Designing a minibinder for the HPF/RaiA family ribosome-associated protein of Hufsiella ginkgonis

Our target is the HPF/RaiA family ribosome-associated protein from Hufsiella ginkgonis, with this sequence: MQILSNTDKNIPGNERFHAYLEEKLTTSLHRFSNRITRVEAHLGDENGQRNSDDDKRCLLEAHLVGHQPVVVTAHAAEVEQSINAAIAKLKAALDTVVGKLTDHYR

The minibinder we start from is: SRKERVKRYKKKIKKLGGLPVLEVDDVADLRSVVKYMKDKLGGLSEKEVAKEMKKRYPQYRDLLKKVLKELEQ

Predicted starting complex, target first:
Amino acid sequence: MQILSNTDKNIPGNERFHAYLEEKLTTSLHRFSNRITRVEAHLGDENGQRNSDDDKRCLLEAHLVGHQPVVVTAHAAEVEQSINAAIAKLKAALDTVVGKLTDHYR
Amino acid sequence: SRKERVKRYKKKIKKLGGLPVLEVDDVADLRSVVKYMKDKLGGLSEKEVAKEMKKRYPQYRDLLKKVLKELEQ
């Protein structure tokens, strides 16, 4: 399972942060590792006109074997919180998708 | 032409492995997805991407209308 990450200019990205994110995603998604080819993470800071309490955003794109990609996004006051929320959404979506794929192989 | 842009959009979606399953909460989330799709697909503006998304994600139609208003300045 390959992990790629991007940050915008308002969120610092360095080797330690990328390693943290890679470890976190690999560990959190381990039970899907035979179905996921790649996960892309896109981190941003939303400074729009909407409610600013949850400025940090995490978008996760999971590329799957033999299925359309899954894209989730979450926002929170802090970067790590946005990452955790996006992971939770992705796991729920993958449970549904993988369940359907398992039924198909019967 | 418009028909050729739609044809390119469909072709590029097929190369991505199909139309992604989306889980988003608000306009800001959808703006981020529109930018993501524009960057992945290329050759389309954010406005064009949002219009195509509105057709394909009816559950987000009202939010995508708001995204389009923000893009039309």
């Amino acid at each position: 399972m390959q992990i790629l990450s991007n940050t915008d200019k308002n969120i610092p990205g360095n080797e330690r942060f990328h390693a943290y994110l890679e470890e976190k995603l690999t560990t959190s998604l381990h039970r899907f590792s035979n179905r996921i080819t790649r996960v892309e993470a896109h981190l941003g800071d939303e400074n729009g006109q909407r409610n600013s309490d949850d400025d940090k955003r995490c978008l996760l794109e999971a590329h799957l074997v033999g299925h359309q990609p899954v894209v989730v996004t979450a926002h929170a006051a802090e970067v790590e919180q946005s990452i955790n929320a996006a992971i939770a959404k992705l796991k729920a979506a993958l449970d549904t998708v993988v369940g359907k794929l398992t039924d198909h192989y019967r | 032409s418009r028909k050729e842009r739609v044809k390119r959009y469909k072709k590029k979606i097929k190369k991505l492995g199909g139309l992604p399953v989306l889980e988003v909460d608000d306009v800001a989330d959808l703006r981020s997805v529109v930018k993501y799709m524009k960057d992945k697909l290329g050759g389309l503006s954010e406005k064009e991407v949002a219009k195509e998304m509105k057709k394909r994600y009816p559950q987000y139609r009202d939010l995508l209308k708001k995204v389009l208003k923000e893009l039309e300045q």

Every structure and outcome here is a computed prediction, and none has been tested by experiment.

Trial 1. The sequence containing V21→Y and L22→Y is predicted to bind the target more loosely than its parent, the best design so far, which here is the starting one. In the parent's loop, V21 hydrogen-bonds through its backbone to the backbone of target P69 and V71 and rests against Q68 and V70, while binder L22 leans on target V71. The variant cannot be placed reliably on the target. Adjacent tyrosines may be too bulky for this strand edge, but we cannot separate their effects.

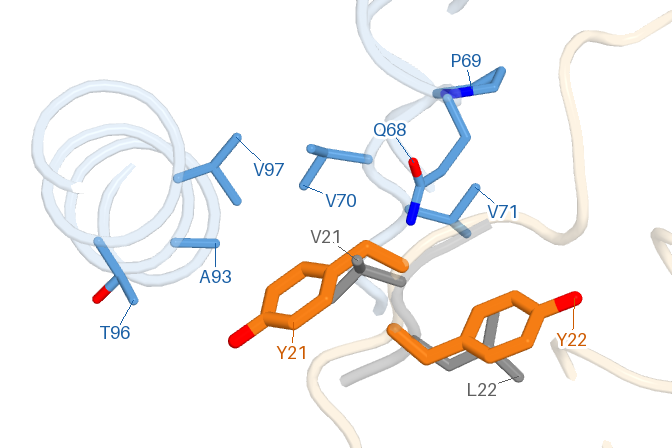
Binder V21→Y and L22→Y beside target Q68, P69, V70 and V71, with old side chains in gray, new ones in orange and target residues in blue. Dashes in these pictures mark polar contacts in a single prediction; the text goes by what most predictions agree on, which may be fewer bonds.

Trial 2. As a result of V24→M and S32→P, predicted affinity decreases sharply. The parent's loop residue V24 lies against target T73, and its S32, in the second helix, hydrogen-bonds to target E46 and R57. No dependable binding arrangement emerges for the variant. Proline lacks a hydroxyl and tends to break helices, which makes it a suspect, although the methionine may contribute.

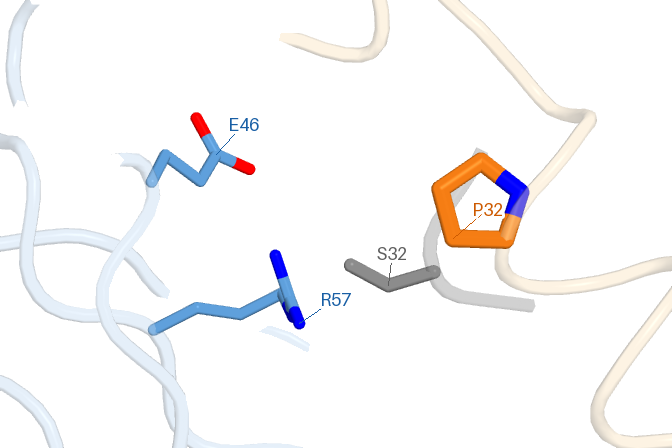
Binder S32→P with target E46 and R57.

Trial 3. The pairing of D26→W with Y36→D is predicted, relative to the parent, to be highly detrimental to binding. In the parent, loop residue D26 forms a salt bridge with target R50 and a hydrogen bond with H75. Binder Y36, in the second helix, lies over target L59 and E61 and hydrogen-bonds to the latter. The variant's placement is uncertain. Removing an acid near R50 and adding one near E61 could both be costly.

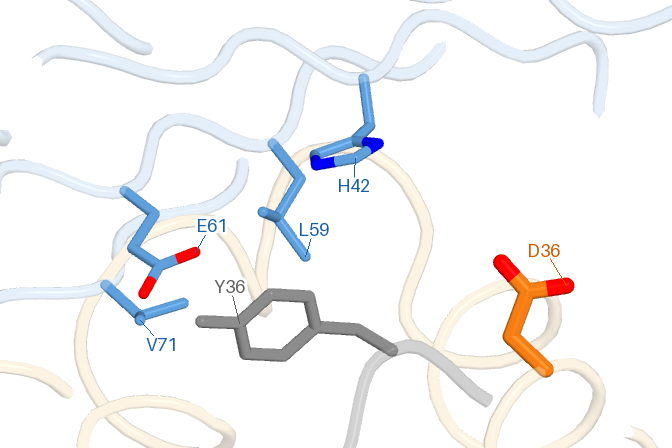
Binder Y36→D, with the variant laid onto the parent's pose, near target H42, L59, E61 and V71.

Trial 4. For the variant with S32→G and V33→I, modelled affinity is about maintained. In the second helix, glycine gives up the serine's hydrogen bonds to target E46 and R57, while isoleucine settles against target T73, which valine only grazes. A loss and a gain may cancel, or both may matter little. We keep the parent.

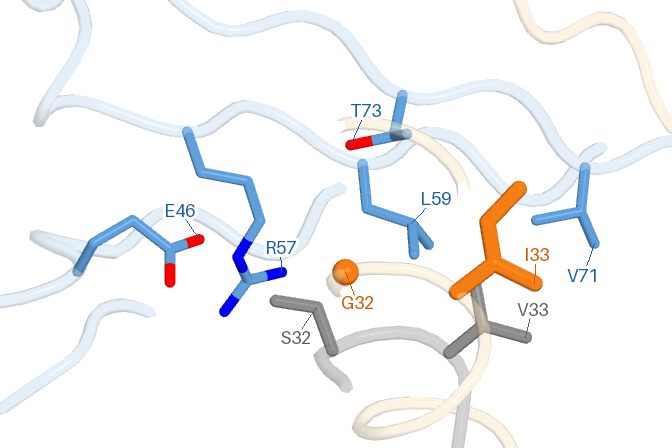
Binder S32→G and V33→I with target E46, R57, L59 and T73.

Trial 5. The sequence containing V24→T is expected to bind more loosely. Threonine replaces a methyl group with a hydroxyl, and this loop position now scarcely reaches target T73. Binder D29 gains a backbone hydrogen bond to T73, while binder L19 loses one to target Q68. Trial 4 also loses the V24 contact, with no net penalty, so the contacts leave the cause unclear.

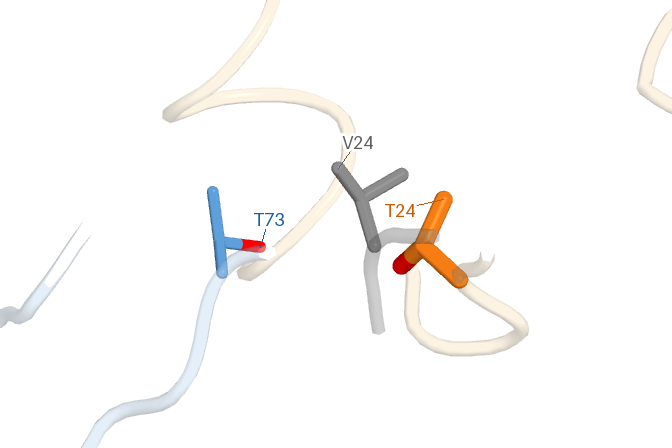
Binder V24→T next to target T73.

Trial 6. As a result of P20→I, computed affinity decreases. The parent's P20 nestles against target P69 and V71, just before the stretch of loop that pairs with the target's backbone. The variant gives no trustworthy complex to inspect. One possibility is that a branched side chain fits this spot less well than proline's compact ring.

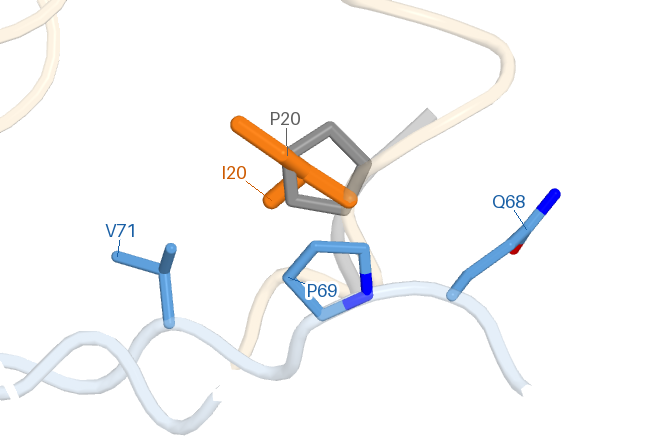
Binder P20→I with target Q68, P69 and V71.

Trial 7. G17→A is predicted to be roughly neutral for binding. The glycine, in the binder's first helix, only brushes target H67, Q68 and P69, and alanine makes no lasting contact. Elsewhere, binder S32 trades its hydrogen bond to target R57 for one to H75. An extra methyl at this margin seems to matter little, and the parent stays.

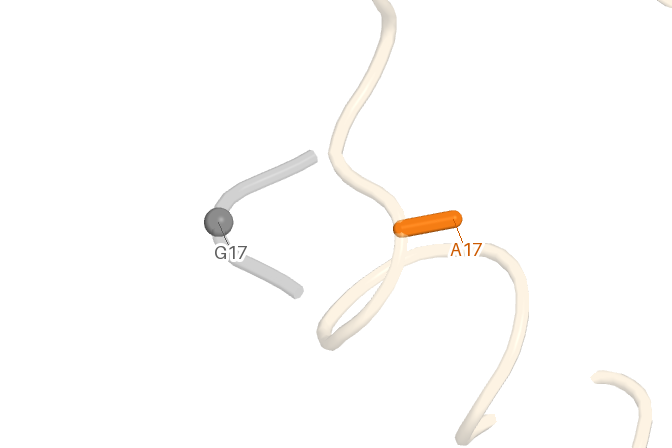
Binder G17→A, with the parent laid onto the new pose and no target residue near enough to draw.

Trial 8. With V21→F and V33→Q, the variant's predicted affinity is essentially maintained. Phenylalanine preserves the loop's backbone hydrogen bonds to target P69 and V71 and still touches V70, though no longer Q68. In the second helix, glutamine reaches target V71 and hydrogen-bonds to T73, while binder L19 loses its bond to target Q68. Position 21 can thus accept an aromatic ring in this setting, perhaps because it works largely through its backbone. Neither substitution is carried forward.

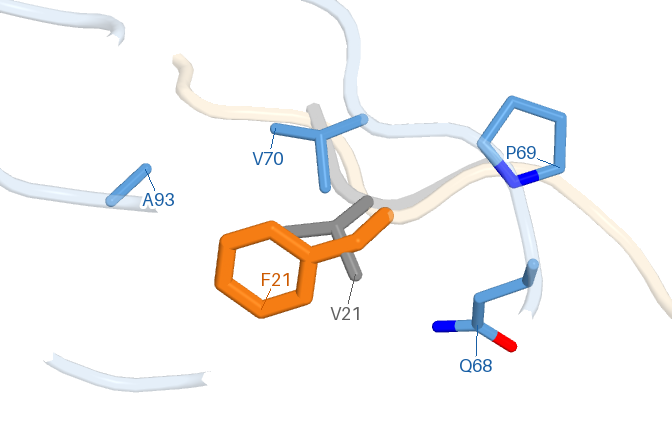
Binder V21→F with target Q68, P69, V70 and A93.

Trial 9. The sequence containing P20→Y is modelled as binding more loosely. Tyrosine retains proline's contacts with target P69 and V71, and adds packing and a hydrogen bond with E61. Farther along the loop, however, binder E23 and V24 come away from target V72 and T73. As with isoleucine, a larger residue here may disturb how the loop sits, outweighing any local gain.

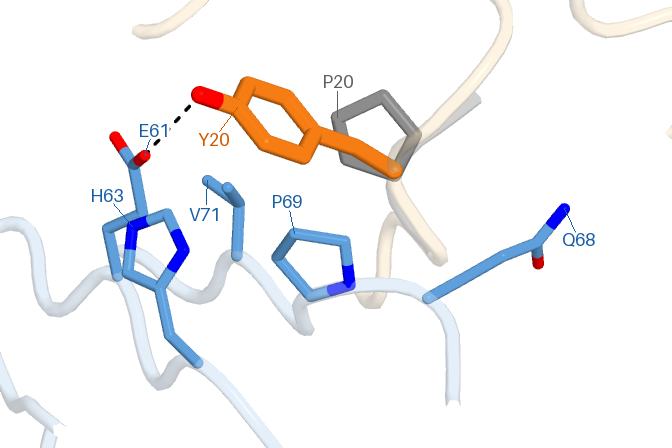
Binder P20→Y with target E61, P69 and V71.

Trial 10. As a result of D26→Y, predicted affinity decreases. The loop's aspartate has a salt bridge to target R50 and a hydrogen bond to H75, whereas tyrosine merely skims H75. This substitution stands alone, so it suggests that a small acid suits this basic patch better than an aromatic ring does, which also fits trial 3.

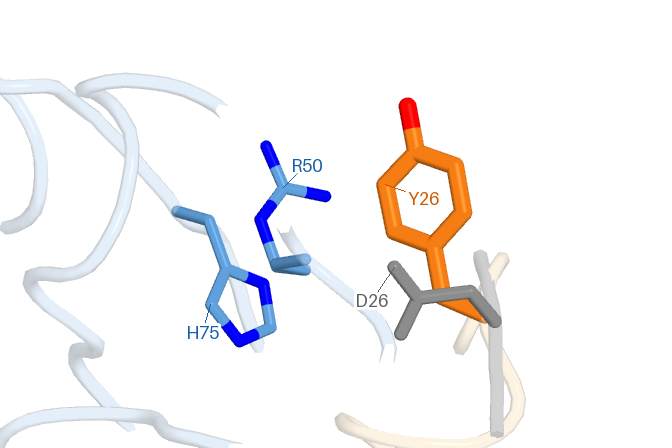
Binder D26→Y with target R50 and H75.

Trial 11. K40→R is expected, relative to the parent, to be about neutral for binding. From the second helix, either side chain forms salt bridges with target E40 and E61 while sitting close to the positive charge of target R38. The shared charge probably matters more than the shape of the group carrying it. We keep the lysine.

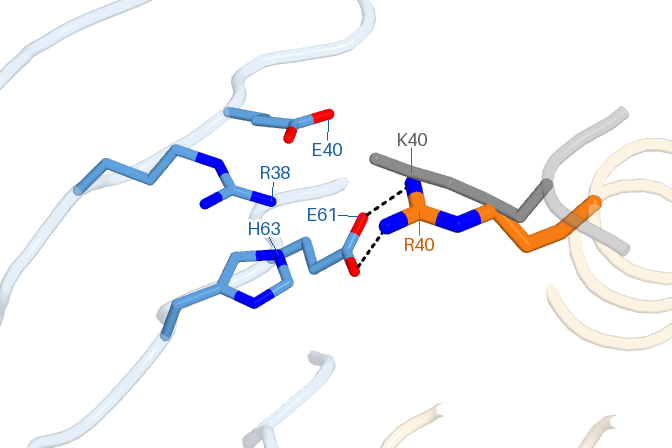
Binder K40→R with target R38, E40 and E61.

Trial 12. The K10→R variant's computed affinity increases. This position is in the first helix, and neither residue holds a contact with the target. Binder S32 switches its hydrogen bond from target R57 to H75, and binder K40 is no longer close to target R38. The same shifts bring no gain in trial 7, so the contacts do not explain this result. The variant becomes the parent.

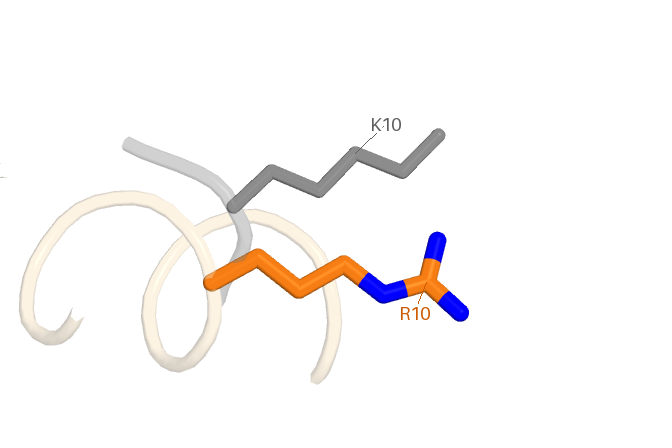
Binder K10→R, with no target residue near enough to draw.

Trial 13. The sequence containing P20→S and V33→I is predicted to bind more tightly. Where proline only rests on target P69 and V71, serine pairs with their backbones, hydrogen-bonds to Q68 and touches V70. The loop shifts register: binder V21 gives up its backbone pairing, L22 now pairs with target V71, and binder L19 lies against target P69 and V71. In the second helix, isoleucine firms up a faint contact with target T73. Serine has the backbone NH that proline lacks, which may help the new pairing, but neither substitution is tested alone. Both enter the parent.

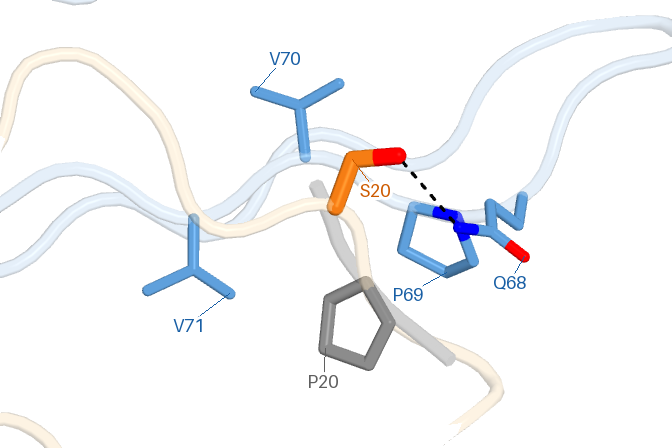
Binder P20→S with target Q68, P69, V70 and V71.

Trial 14. As a result of V21→E and E23→L, expected affinity decreases steeply. In the parent's loop, V21 hardly meets target V71, while binder E23 lies along target V72 and K89 and makes a backbone hydrogen bond to K89. The variant has no reliable placement. Swapping hydrophobic and charged character at both sites may unsettle the loop, though we cannot say which substitution matters more.

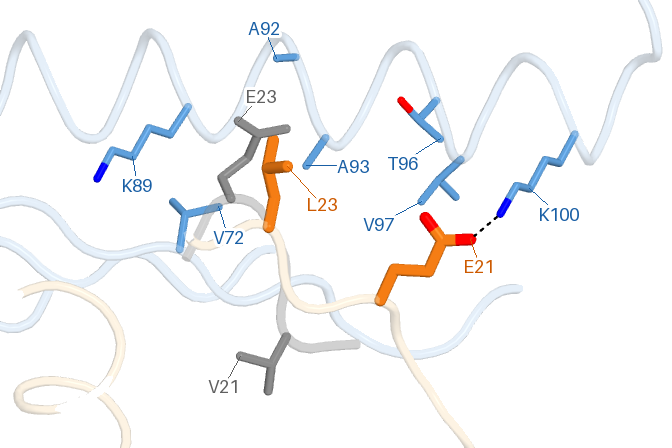
Binder V21→E and E23→L near target V72, K89, A92, A93 and V97.

Trial 15. Together, L19→I and A28→R are predicted to be beneficial for binding. In the loop, isoleucine keeps leucine's contact with target V71 but not with P69. In the second helix, arginine lies against target H75, which alanine scarcely reaches, and binder E23 also gains a contact with target A92. Arginine's reach is a plausible contributor, but the credit belongs to the pair, and both are carried forward.

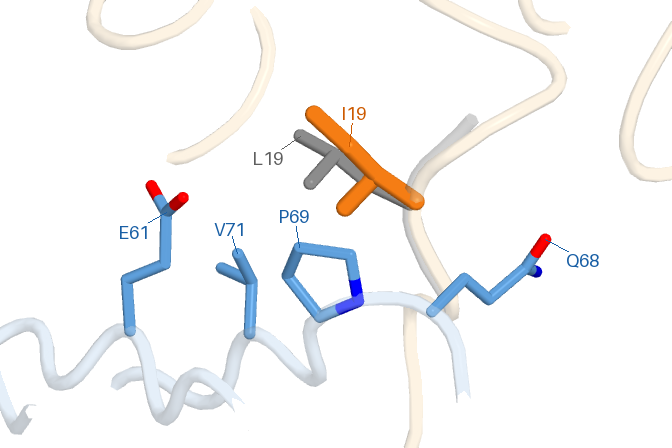
Binder L19→I with target E61, Q68, P69 and V71.

Trial 16. The E23→R variant's modelled affinity is more or less maintained. Arginine retains this loop position's packing against target V72 and K89 and the backbone hydrogen bond to K89, while losing touch with A92 and A93. Since reversing the charge changes so little, a long side chain and the backbone appear to count for more than the charge. The parent keeps its glutamate.

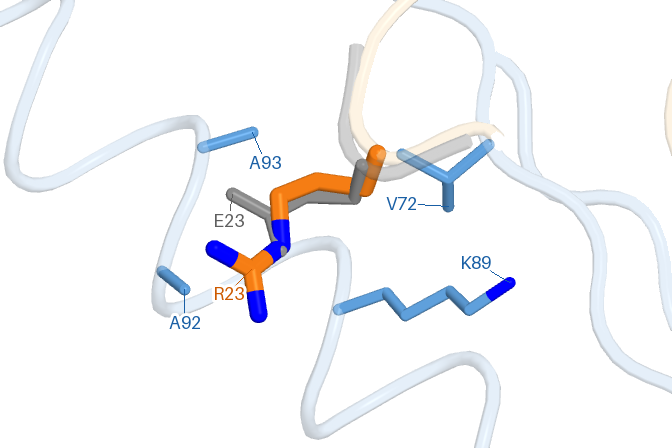
Binder E23→R with target V72, K89, A92 and A93.

Trial 17. The sequence containing K12→A is computed to bind more tightly. Neither lysine nor alanine makes a persistent target contact from this site in the first helix, and the interface offers no explanation. Alanine favors helices and removes a charge from a very basic stretch, so it might steady the binder's fold. This variant is now the parent.

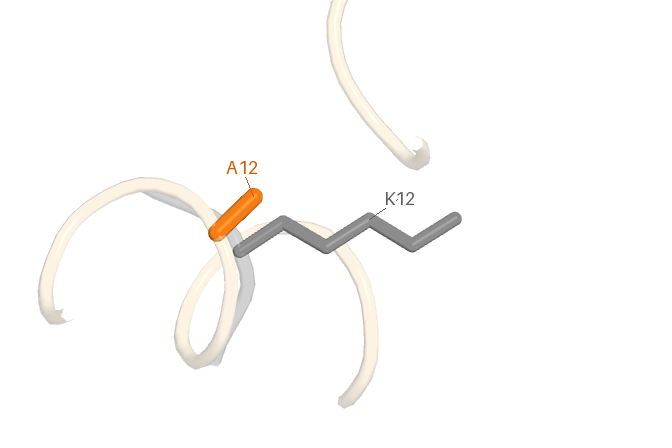
Binder K12→A, with no target residue close enough to show.

Trial 18. As a result of S20→G, predicted affinity decreases greatly. Serine's hydrogen bond to target Q68, its backbone pairing with P69 and V71 and its contact with V70 all disappear, leaving glycine just grazing Q68 and P69. The loop slips back to its earlier register: binder V21 takes over the pairing, while I19 and L22 lose contacts they make in the parent. Glycine also has a backbone NH, so serine's side chain, or its lower flexibility, probably helps hold the register. We keep the serine.

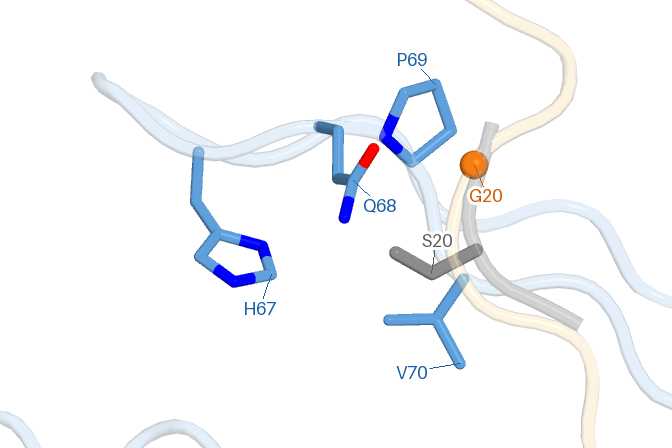
Binder S20→G with target H67, Q68, P69 and V70.

Trial 19. The combination of E23→D and S32→N is expected to be strongly detrimental to binding. In the loop, the shorter aspartate still engages target K89 but no longer reaches V72 or A93. In the second helix, asparagine loses serine's hydrogen bonds to target E46 and H75 and only brushes R57 and H75. Both substitutions look conservative, which suggests that reach and geometry matter, although either could account for most of the loss. The parent stays.

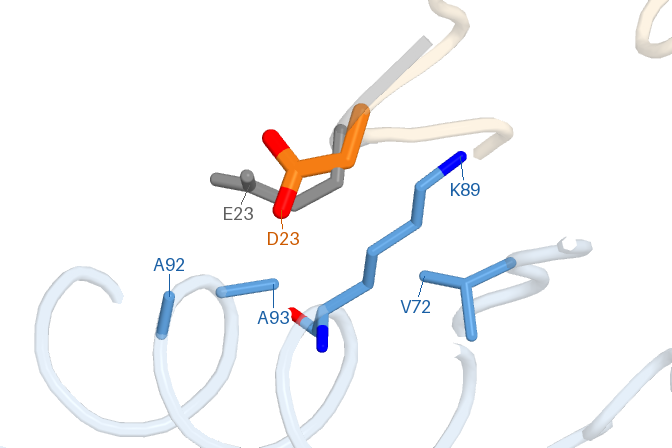
Binder E23→D with target V72, K89, A92 and A93.

The best design overall carries K10→R, K12→A, L19→I, P20→S, A28→R and V33→I, and is predicted to bind far more tightly than the starting one. Its sequence is: SRKERVKRYRKAIKKLGGISVLEVDDVRDLRSIVKYMKDKLGGLSEKEVAKEMKKRYPQYRDLLKKVLKELEQ

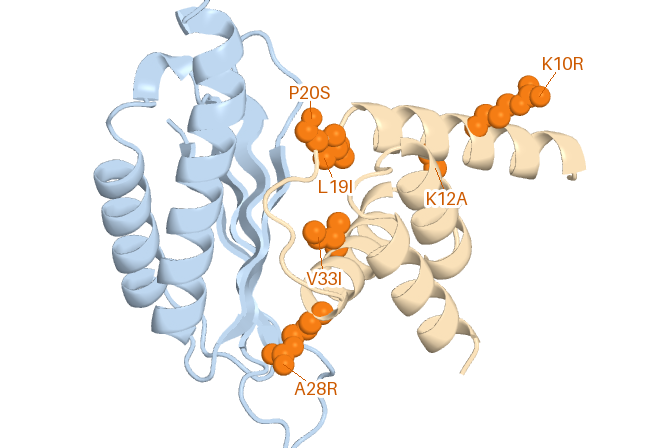
The whole final complex, with the target in pale blue, the binder in pale orange and the side chains that differ from the start as orange spheres.

So what does this target want from a binder? The predictions favor a loop that pairs with the target's backbone at P69 and V71. In the final complex, which is modelled with confidence, binder S20 and L22 provide that pairing, and hydrophobic I19 and L22 cover target V71, V70 and A93. Binder position 20 does best with a small polar serine, introduced alongside I33. Position 23 accepts a long side chain of either charge against target V72 and K89, and the binder's acidic D25 and D29 form salt bridges with that lysine.

Along the binder's second helix, the favored design places a long R28 against target H75, with a hydrogen bond to the backbone of target D54. The small hydroxyl-bearing S32 bonds to target E46 and H75, and the binder's hydrophobic I33 meets target T73. Its aromatic Y36 covers target H42 and L59 and bonds to E61, an acid that either lysine or arginine can engage from binder position 40.

The predictions disfavor glycine, isoleucine or tyrosine at binder position 20 and, in the starting design, threonine at 24 or tyrosine at 26. They also disfavor several pairs whose members are never separated: tyrosines at 21 and 22, M24 with P32, W26 with D36, E21 with L23, and D23 with N32. Finally, they favor R10 and A12 in the binder's first helix, so positions with no lasting target contact deserve attention too.